The surface our binder covers is a stretch of strands and loops, with a helix at one edge, on an mRNA interferase from Bacteria candidate phyla. It offers charged side chains, a loop bearing tyrosines, and patches of hydrophobic residues.

Here is the target: MEIKRGEVYTVDLIEKDAKGMEISKKRPAVVVQADEWNKRLPSTIVVPTTSYRPTYVSAGTVVLGEGEINLEKDSTLLFSQMRSIDKGRLEKRVGKVSAGKMKEIDKALSLTLGLTPLD

And here is the starting design, a helical minibinder of 94 residues: SELKKLLDKLDEVNEELFGGKKYKNEEELKKAFKKFLDDFEKDVEKLEDKKIAKKLKKLIKEIREDAKENKDFSEIKDMFISIVEFVIFLLLLQ

A model of the two together, with the target as the first chain:
């Protein structure tokens, strides 16, 4: 399975021991791991979605619109739920985010990880 | 700041809703979540920064609309996490 950064897959996040604010359930997730790592490692890093439907977006919130990829409804990325997963948990490829959306994701990732903001 | 105080209250709600307490069914959790939204909106209306209050009121309105659908435990948790992340981003980006 060839996986690229910015692609969106349905991911199996069902875990027996999910705790606290950890999410579960099968859902779309965006691949955010760099492609040299995706090519060579058995795991990848994803940011999962939720089916929340915002009509207003703060500067850090990232929404994947129904028309941007093959989603049934608008979805919001949950950056606090970012995690490494085995590639075997990636099921159906549902699309790829635009370059502009990826810039939004990059900014939100930097904020989430406490990194120096990108210009 | 008032956003940090709001986040401190959200920490308490997180423990109340998801901190090991087991609801008998999804209807019980939905009632607790609706009460939370009512209380949160009151806190938001008291914010001194009216631009932030407007943004948060719009978020609450959208979450109420989404919550009208049949939601399971996982989806309600997702909505709560979305609120927390939204407030954190507001704090960080001012």
């Amino acid at each position: 399975m060839e996986i690229k950064r910015g692609e969106v897959y349905t991911v199996d996040l069902i875990e027996k021991d999910a705790k606290g604010m950890e999410i579960s359930k099968k859902r779309p997730a965006v691949v955010v791991q760099a492609d040299e790592w995706n090519k060579r490692l058995p795991s990848t890093i994803v940011v999962p979605t939720t089916s929340y439907r915002p009509t207003y977006v703060s500067a850090g919130t990232v929404v994947l619109g129904e028309g941007e990829i093959n989603l049934e409804k608008d979805s919001t990325l949950l950056f606090s739920q970012m995690r490494s997963i085995d590639k075997g948990r990636l099921e159906k490829r549902v699309g790829k985010v635009s370059a502009g959306k990826m810039k939004e994701i990059d900014k939100a990732l930097s904020l989430t990880l406490g990194l120096t903001p990108l210009d | 700041s008032e956003l940090k105080k709001l986040l401190d209250k959200l920490d308490e709600v997180n423990e109340e809703l998801f901190g090991g307490k087991k609801y008998k069914n999804e209807e019980e959790l939905k009632k607790a979540f609706k009460k939370f939204l009512d209380d949160f909106e009151k806190d938001v209306e008291k914010l001194e920064d009216k631009k932030i209050a407007k943004k948060l009121k719009k978020l609450i309105k959208e979450i109420r609309e989404d919550a009208k659908e049949n939601k399971d435990f996982s989806e309600i948790k997702d909505m709560f996490i979305s609120i927390v992340e939204f407030v954190i981003f507001l704090l960080l980006l001012q």

Every structure and outcome you will meet is computed, by predicting the complex and assessing its interface, rather than measured.

At the start, the binder's third helix lies along the target loop from Y52 to Y56, while its fourth runs from the target's K25 and R27, across L78 to S80, and on to L111. Each trial edits the best design so far and is compared with it.

If we make E75Y+E85M, binding to the target is likely to be far poorer. The binder's E75 only grazes target K25, but its E85 rests against target L78, F79 and S80, hydrogen bonding to the backbone of F79 and S80 and to the S80 side chain. Methionine cannot reproduce that polar network, which is a plausible cause. However, the edited binder cannot be placed reliably on the target, so we have no new contacts to inspect. We keep the starting design.

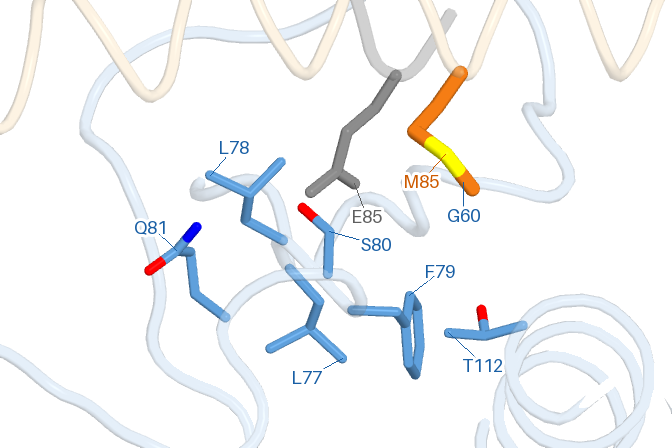
E85M beside target L78, F79 and S80, with the old side chain in gray, the new one in orange and the target's residues in blue. Dashes in these pictures mark polar contacts in a single prediction; some don't hold up in repeat predictions, and the text doesn't count them.

With S82F, the binder's predicted hold on the target tightens. Serine at this spot in the fourth helix hardly reaches target T50, Y52 and L78. Phenylalanine settles among target Y52, P54, T61, T76 and L78, so the ring probably fills a hollow that serine leaves open, burying nonpolar surface. We carry S82F forward.

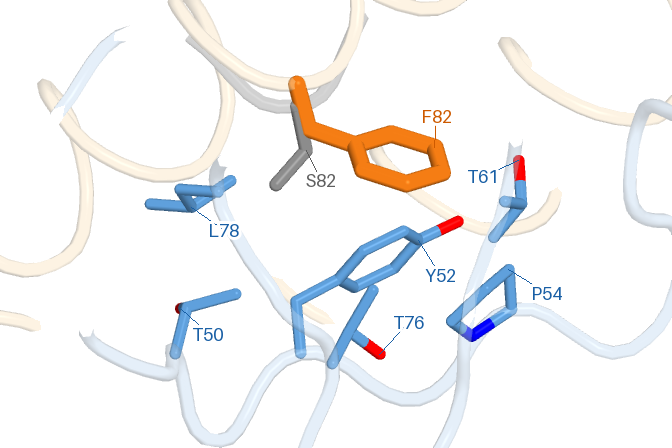
S82F among target Y52, P54, T61, T76 and L78.

Swapped into the best design so far, N14E+L90A greatly boosts modelled binding. Neither position has a lasting contact with the target just before or after these edits, and elsewhere the binder's K55 comes away from target Y56. The contacts do not explain this gain, and we cannot say which edit supplies it. Both stay.

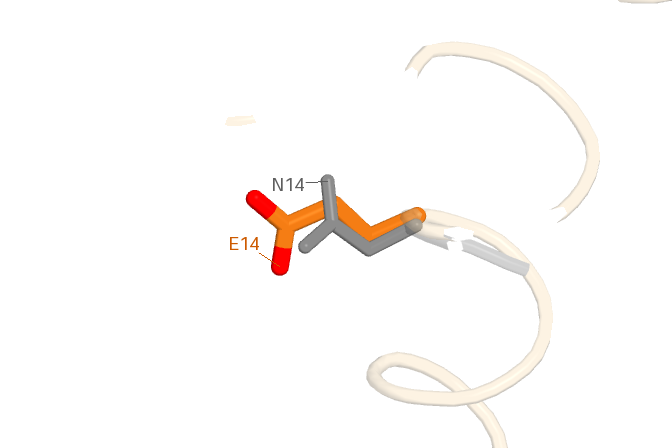
N14E, with no target residue near enough to be drawn.

With L59V+D66E+M79Y+L93A, the computed association with the target seems to improve. Binder positions 66 and 79 still lean on target Y52, while the smaller V59 draws back from it, and A93 loses target L111 and only brushes A59. Elsewhere, the binder's K55 regains target Y56, its K58 meets T55 and its E62 hydrogen bonds to Y52, though its F82 leaves T61. The third helix may sit better on the loop, but no single edit can take the credit. We adopt the whole set.

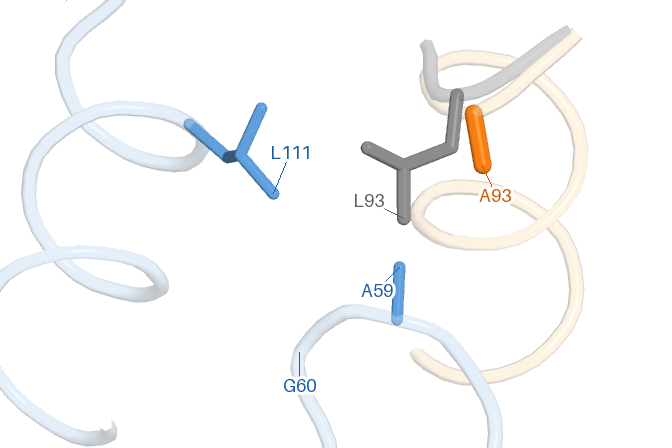
L93A near target A59, G60 and L111.

Now a note on I81F+F86L: predicted binding goes down sharply. The binder's I81 fits against target L78 and Q81, whereas phenylalanine merely skims S80 and Q81, perhaps because its shape does not suit the space. The binder's F86 lies along target Y56, V57 and S58, with a backbone hydrogen bond to S58; leucine retains only the packing against S58. Either loss could matter, and we keep neither edit.

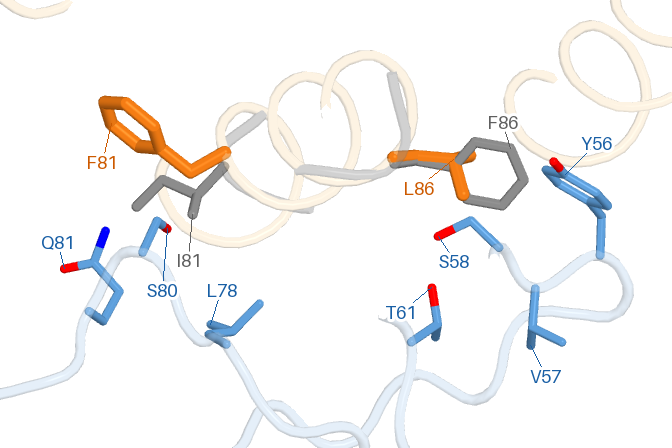
I81F+F86L with target Y56, V57, S58, L78, S80 and Q81.

Against the target, Y23L+D78M+F86L+A93V is expected to make a far worse binder. The binder's D78 forms a salt bridge with target R27 and a hydrogen bond with T50, and uncharged methionine gives up both. Binder position 23 loses its backbone pairing with target A18, and L86 touches only target Y56. New contacts, including those of the binder's V93 with target A59 and L111, evidently do not compensate. We set these edits aside.

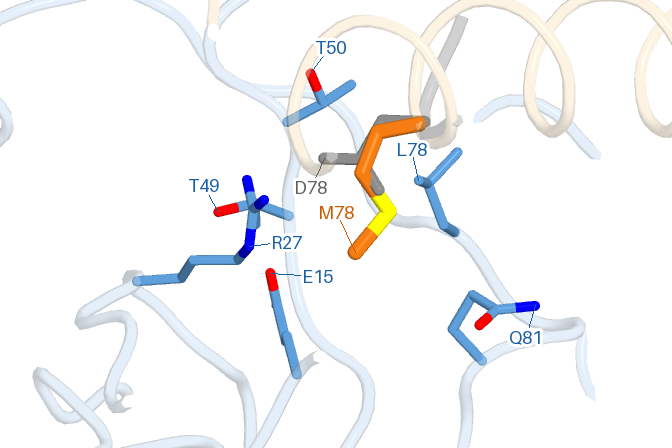
D78M near target R27, T50 and L78.

If K22Q+K24F+E66I+F73Y goes in, binding is likely to be comparable. The binder's I66 still meets target Y52, and its Y73 covers target D17 and A18 as phenylalanine does. In the binder's loop, position 24 stays marginal, Q22 lets go of target K19, and Y23 loses its backbone bond to target A18. This edge of the interface appears forgiving, but with no gain the design stays as it is.

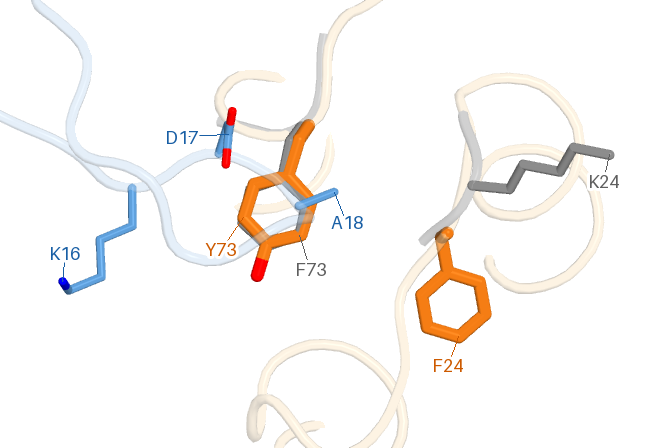
K24F+F73Y beside target K16, D17 and A18.

With E75N+F86L, the modelled hold on the target loosens greatly. Binder position 75 just grazes target K25 either way, while leucine at 86 keeps target Y56 but loses V57 and S58. Each trial containing F86L has now fared far worse. It never appears alone, but the pattern suggests that this target loop needs the broad face of an aromatic ring. We drop both edits.

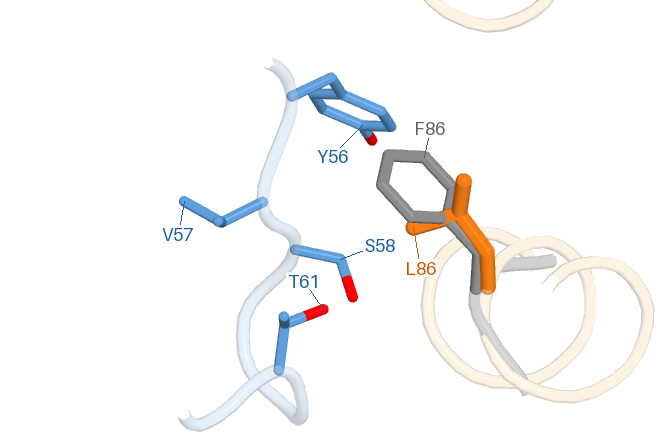
F86L alongside target Y56, V57, S58 and T61.

Introduced into the best design so far, K22E+E45D does not appreciably alter predicted binding. The binder's K22 rests on target K19, and glutamate only brushes A18 and K19, forming no salt bridge despite its opposite charge. Binder position 45 has no steady contact in either form. Charge at position 22 seems to count for little, and we move on without these edits.

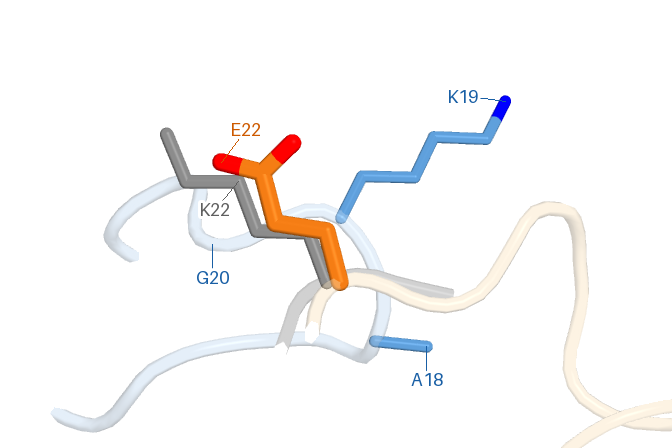
K22E near target A18, K19 and G20.

With E62D+K71L, the computed association seems to deteriorate. Aspartate at binder position 62 preserves the hydrogen bonds to target Y52 and T55 but no longer packs against T55, and position 71 has no steady contact before or after. Meanwhile the binder's F82 loses target L78, and its F86 loses Y56. One reading is that the shorter acid keeps its bonds at the price of shifting the packing nearby. Neither edit is retained.

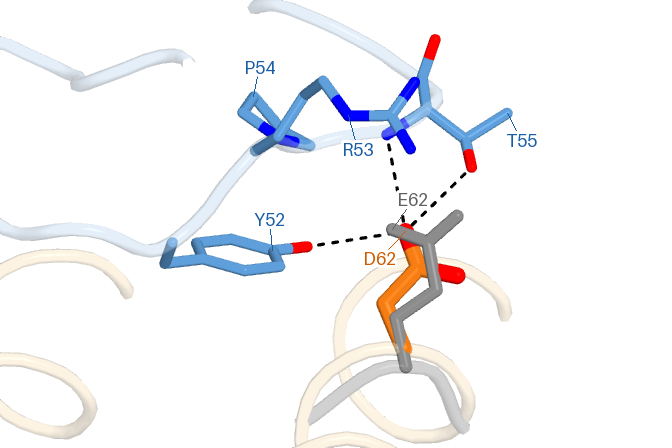
E62D beside target Y52, R53, P54 and T55.

As for Y23F, expected binding stays put. Either ring at this binder position lies against target A18, and the hydrogen bond to A18 survives, as it can when it joins backbone to backbone. The binder's E26 also comes to touch A18, to no clear benefit. The tyrosine hydroxyl looks dispensable, though with nothing gained we keep Y23.

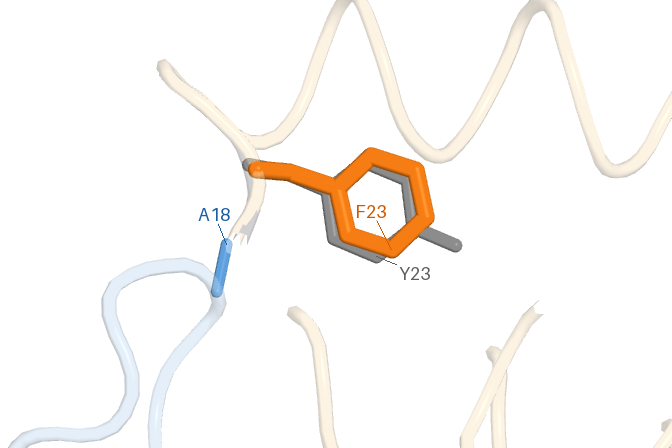
Y23F next to target A18.

Against this target, E85P+F89G makes for a far worse binder in the prediction. Proline at 85 gives up the hydrogen bonds to target F79 and S80 and may also distort the fourth helix. The binder's F89 nestles among target G60, F79, A108 and L111, while glycine, with no side chain, scarcely reaches S58 and A59. A polar anchor and a hydrophobic one vanish together, so we cannot divide the blame. Both edits are discarded.

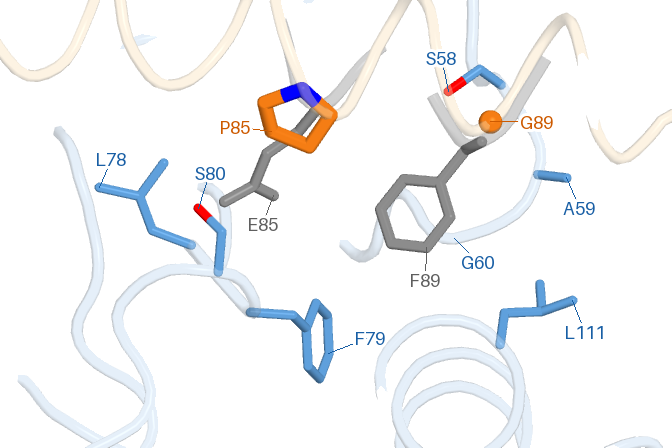
E85P+F89G with target S58, A59, G60, F79, S80 and L111.

If we make I63F+F82T, binding is likely to be poorer. Binder position 63 touches target Y52 with either side chain. Threonine at 82 also keeps Y52, but loses target P54, T76 and L78, and the binder's E66, Y79 and I81 lose packing too. Together with the S82F trial, this suggests that a small polar residue leaves the hollow underfilled, although I63F may contribute. We stay with I63 and F82.

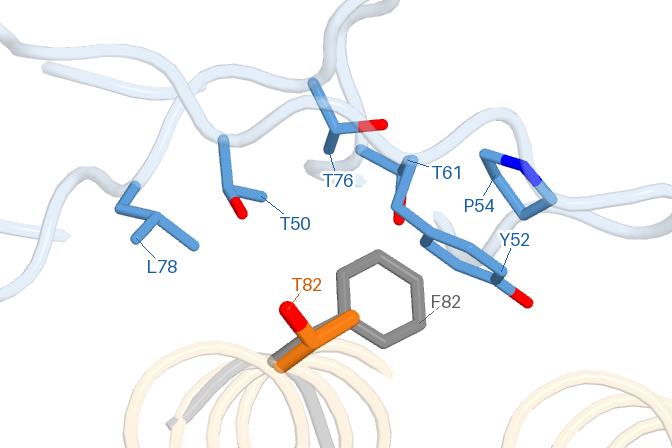
F82T among target Y52, P54, T76 and L78.

With K21D+K24R+F73W+E85N, the binder's predicted grip loosens a great deal. Binder positions 21 and 24 remain peripheral, and W73 adds a contact with target K16. Asparagine at 85 still hydrogen bonds to target F79 and S80, yet stops packing against L78 and F79, so those bonds may not suffice without glutamate's length or charge. The binder's K22, Y23 and F86 also lose contacts, leaving the cause uncertain. None of these edits goes forward.

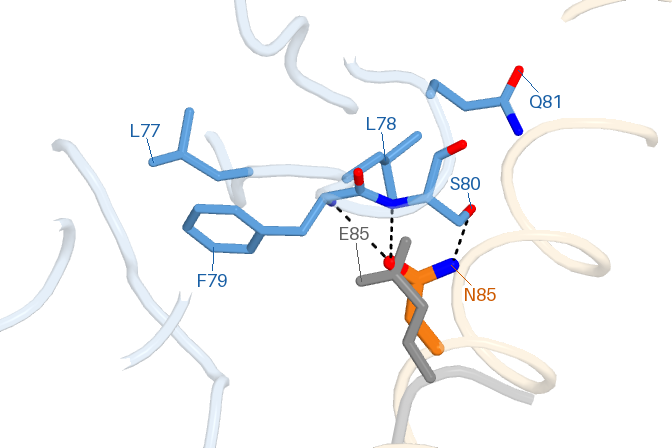
E85N beside target L78, F79, S80 and Q81.

Swapped into the best design so far, A32G+S74G+Y79D+F89L severely impairs modelled binding. Leucine at 89 reaches only target G60, abandoning F79, A108 and L111. Glycine at 74 loses serine's hydrogen bonds to target E15 and K25, and aspartate at 79 all but leaves target Y52. Binder position 32 makes no steady contact, though glycine there and at 74 could destabilize the helices. Several causes are plausible, and we leave the set behind.

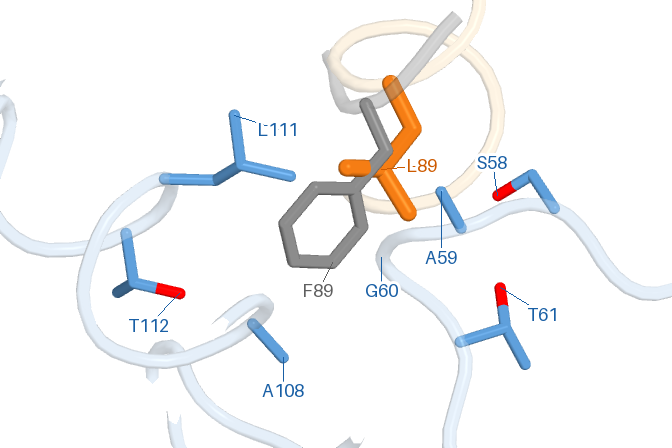
F89L near target G60, A108, L111 and T112.

With I63P, the computed association seems to deteriorate badly. Proline still touches target Y52, but next door the binder's E62 loses its hydrogen bonds to Y52 and to the backbone of target T55. Proline lacks the amide hydrogen that a helix relies on, so it probably disturbs the third helix, and the new contacts that form nearby do not make up for it. We keep isoleucine.

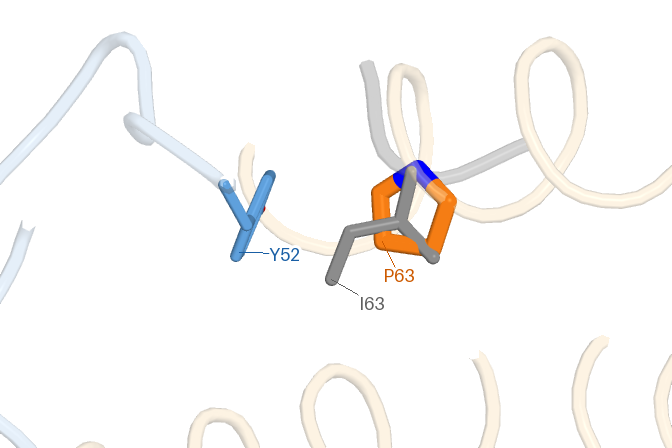
I63P next to target Y52.

A note on D78E: predicted binding goes down. Glutamate keeps the salt bridge to target R27, the hydrogen bond to T50 and the packing against T50 and L78. The visible loss is a helical turn away, where the binder's S74 no longer hydrogen bonds to target E15. The extra methylene may nudge a closely fitted polar cluster out of register, so D78 stays.

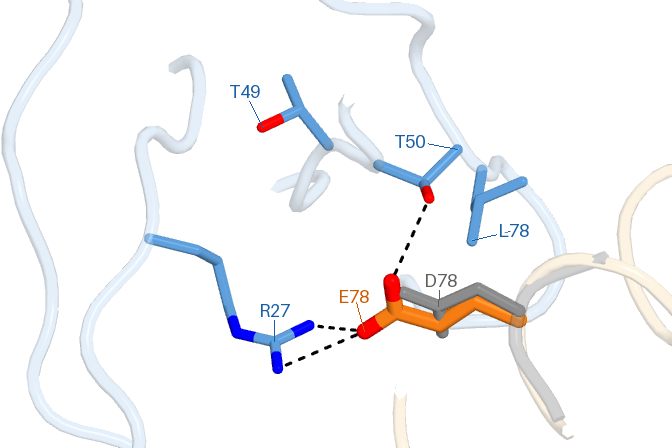
D78E with target R27, T49, T50 and L78.

The best design overall therefore carries N14E+L59V+D66E+M79Y+S82F+L90A+L93A. It is predicted to bind far better than the starting design, and its interface is modelled with confidence.

Here is its sequence: SELKKLLDKLDEVEEELFGGKKYKNEEELKKAFKKFLDDFEKDVEKLEDKKIAKKLKKVIKEIREEAKENKDFSEIKDYFIFIVEFVIFALLAQ

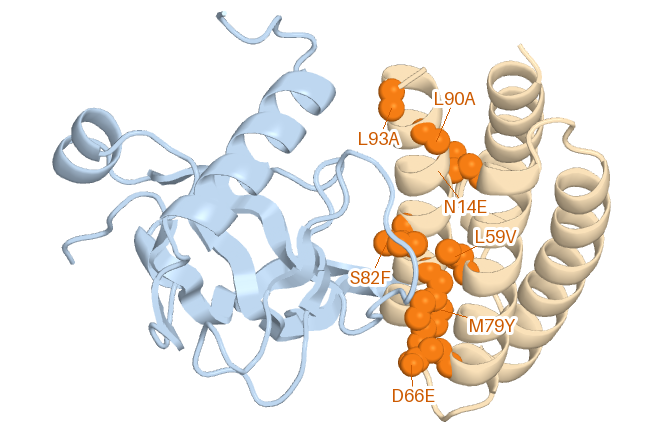
The whole final complex, with the target in pale blue, the binder in pale orange and the side chains that differ from the start as orange spheres.

So what does this target want from a binder? The predictions favor a fourth helix with a row of aromatic rings: F82 in the hollow by target Y52, P54 and L78, F86 along target Y56 to S58, and F89 against target F79, A108 and L111. The case for F82 is the most direct, since the others, like the case for isoleucine at 81, rest on combined edits.

Around those rings, the predictions favor acids of the right length: a short D78 facing target R27 and T50 and, less certainly, the longer E85 at target F79 and S80 and E62 at target Y52 and T55. The binder's S74 appears to help by bonding to target E15 and K25. N14E+L90A is also strongly favored, for reasons the contacts do not reveal, while the binder's loop at 22 to 24 tolerates some variation. What the predictions discourage is shrinking the rings, neutralizing or resizing those acids, and putting proline, or probably glycine, into the helices that present them.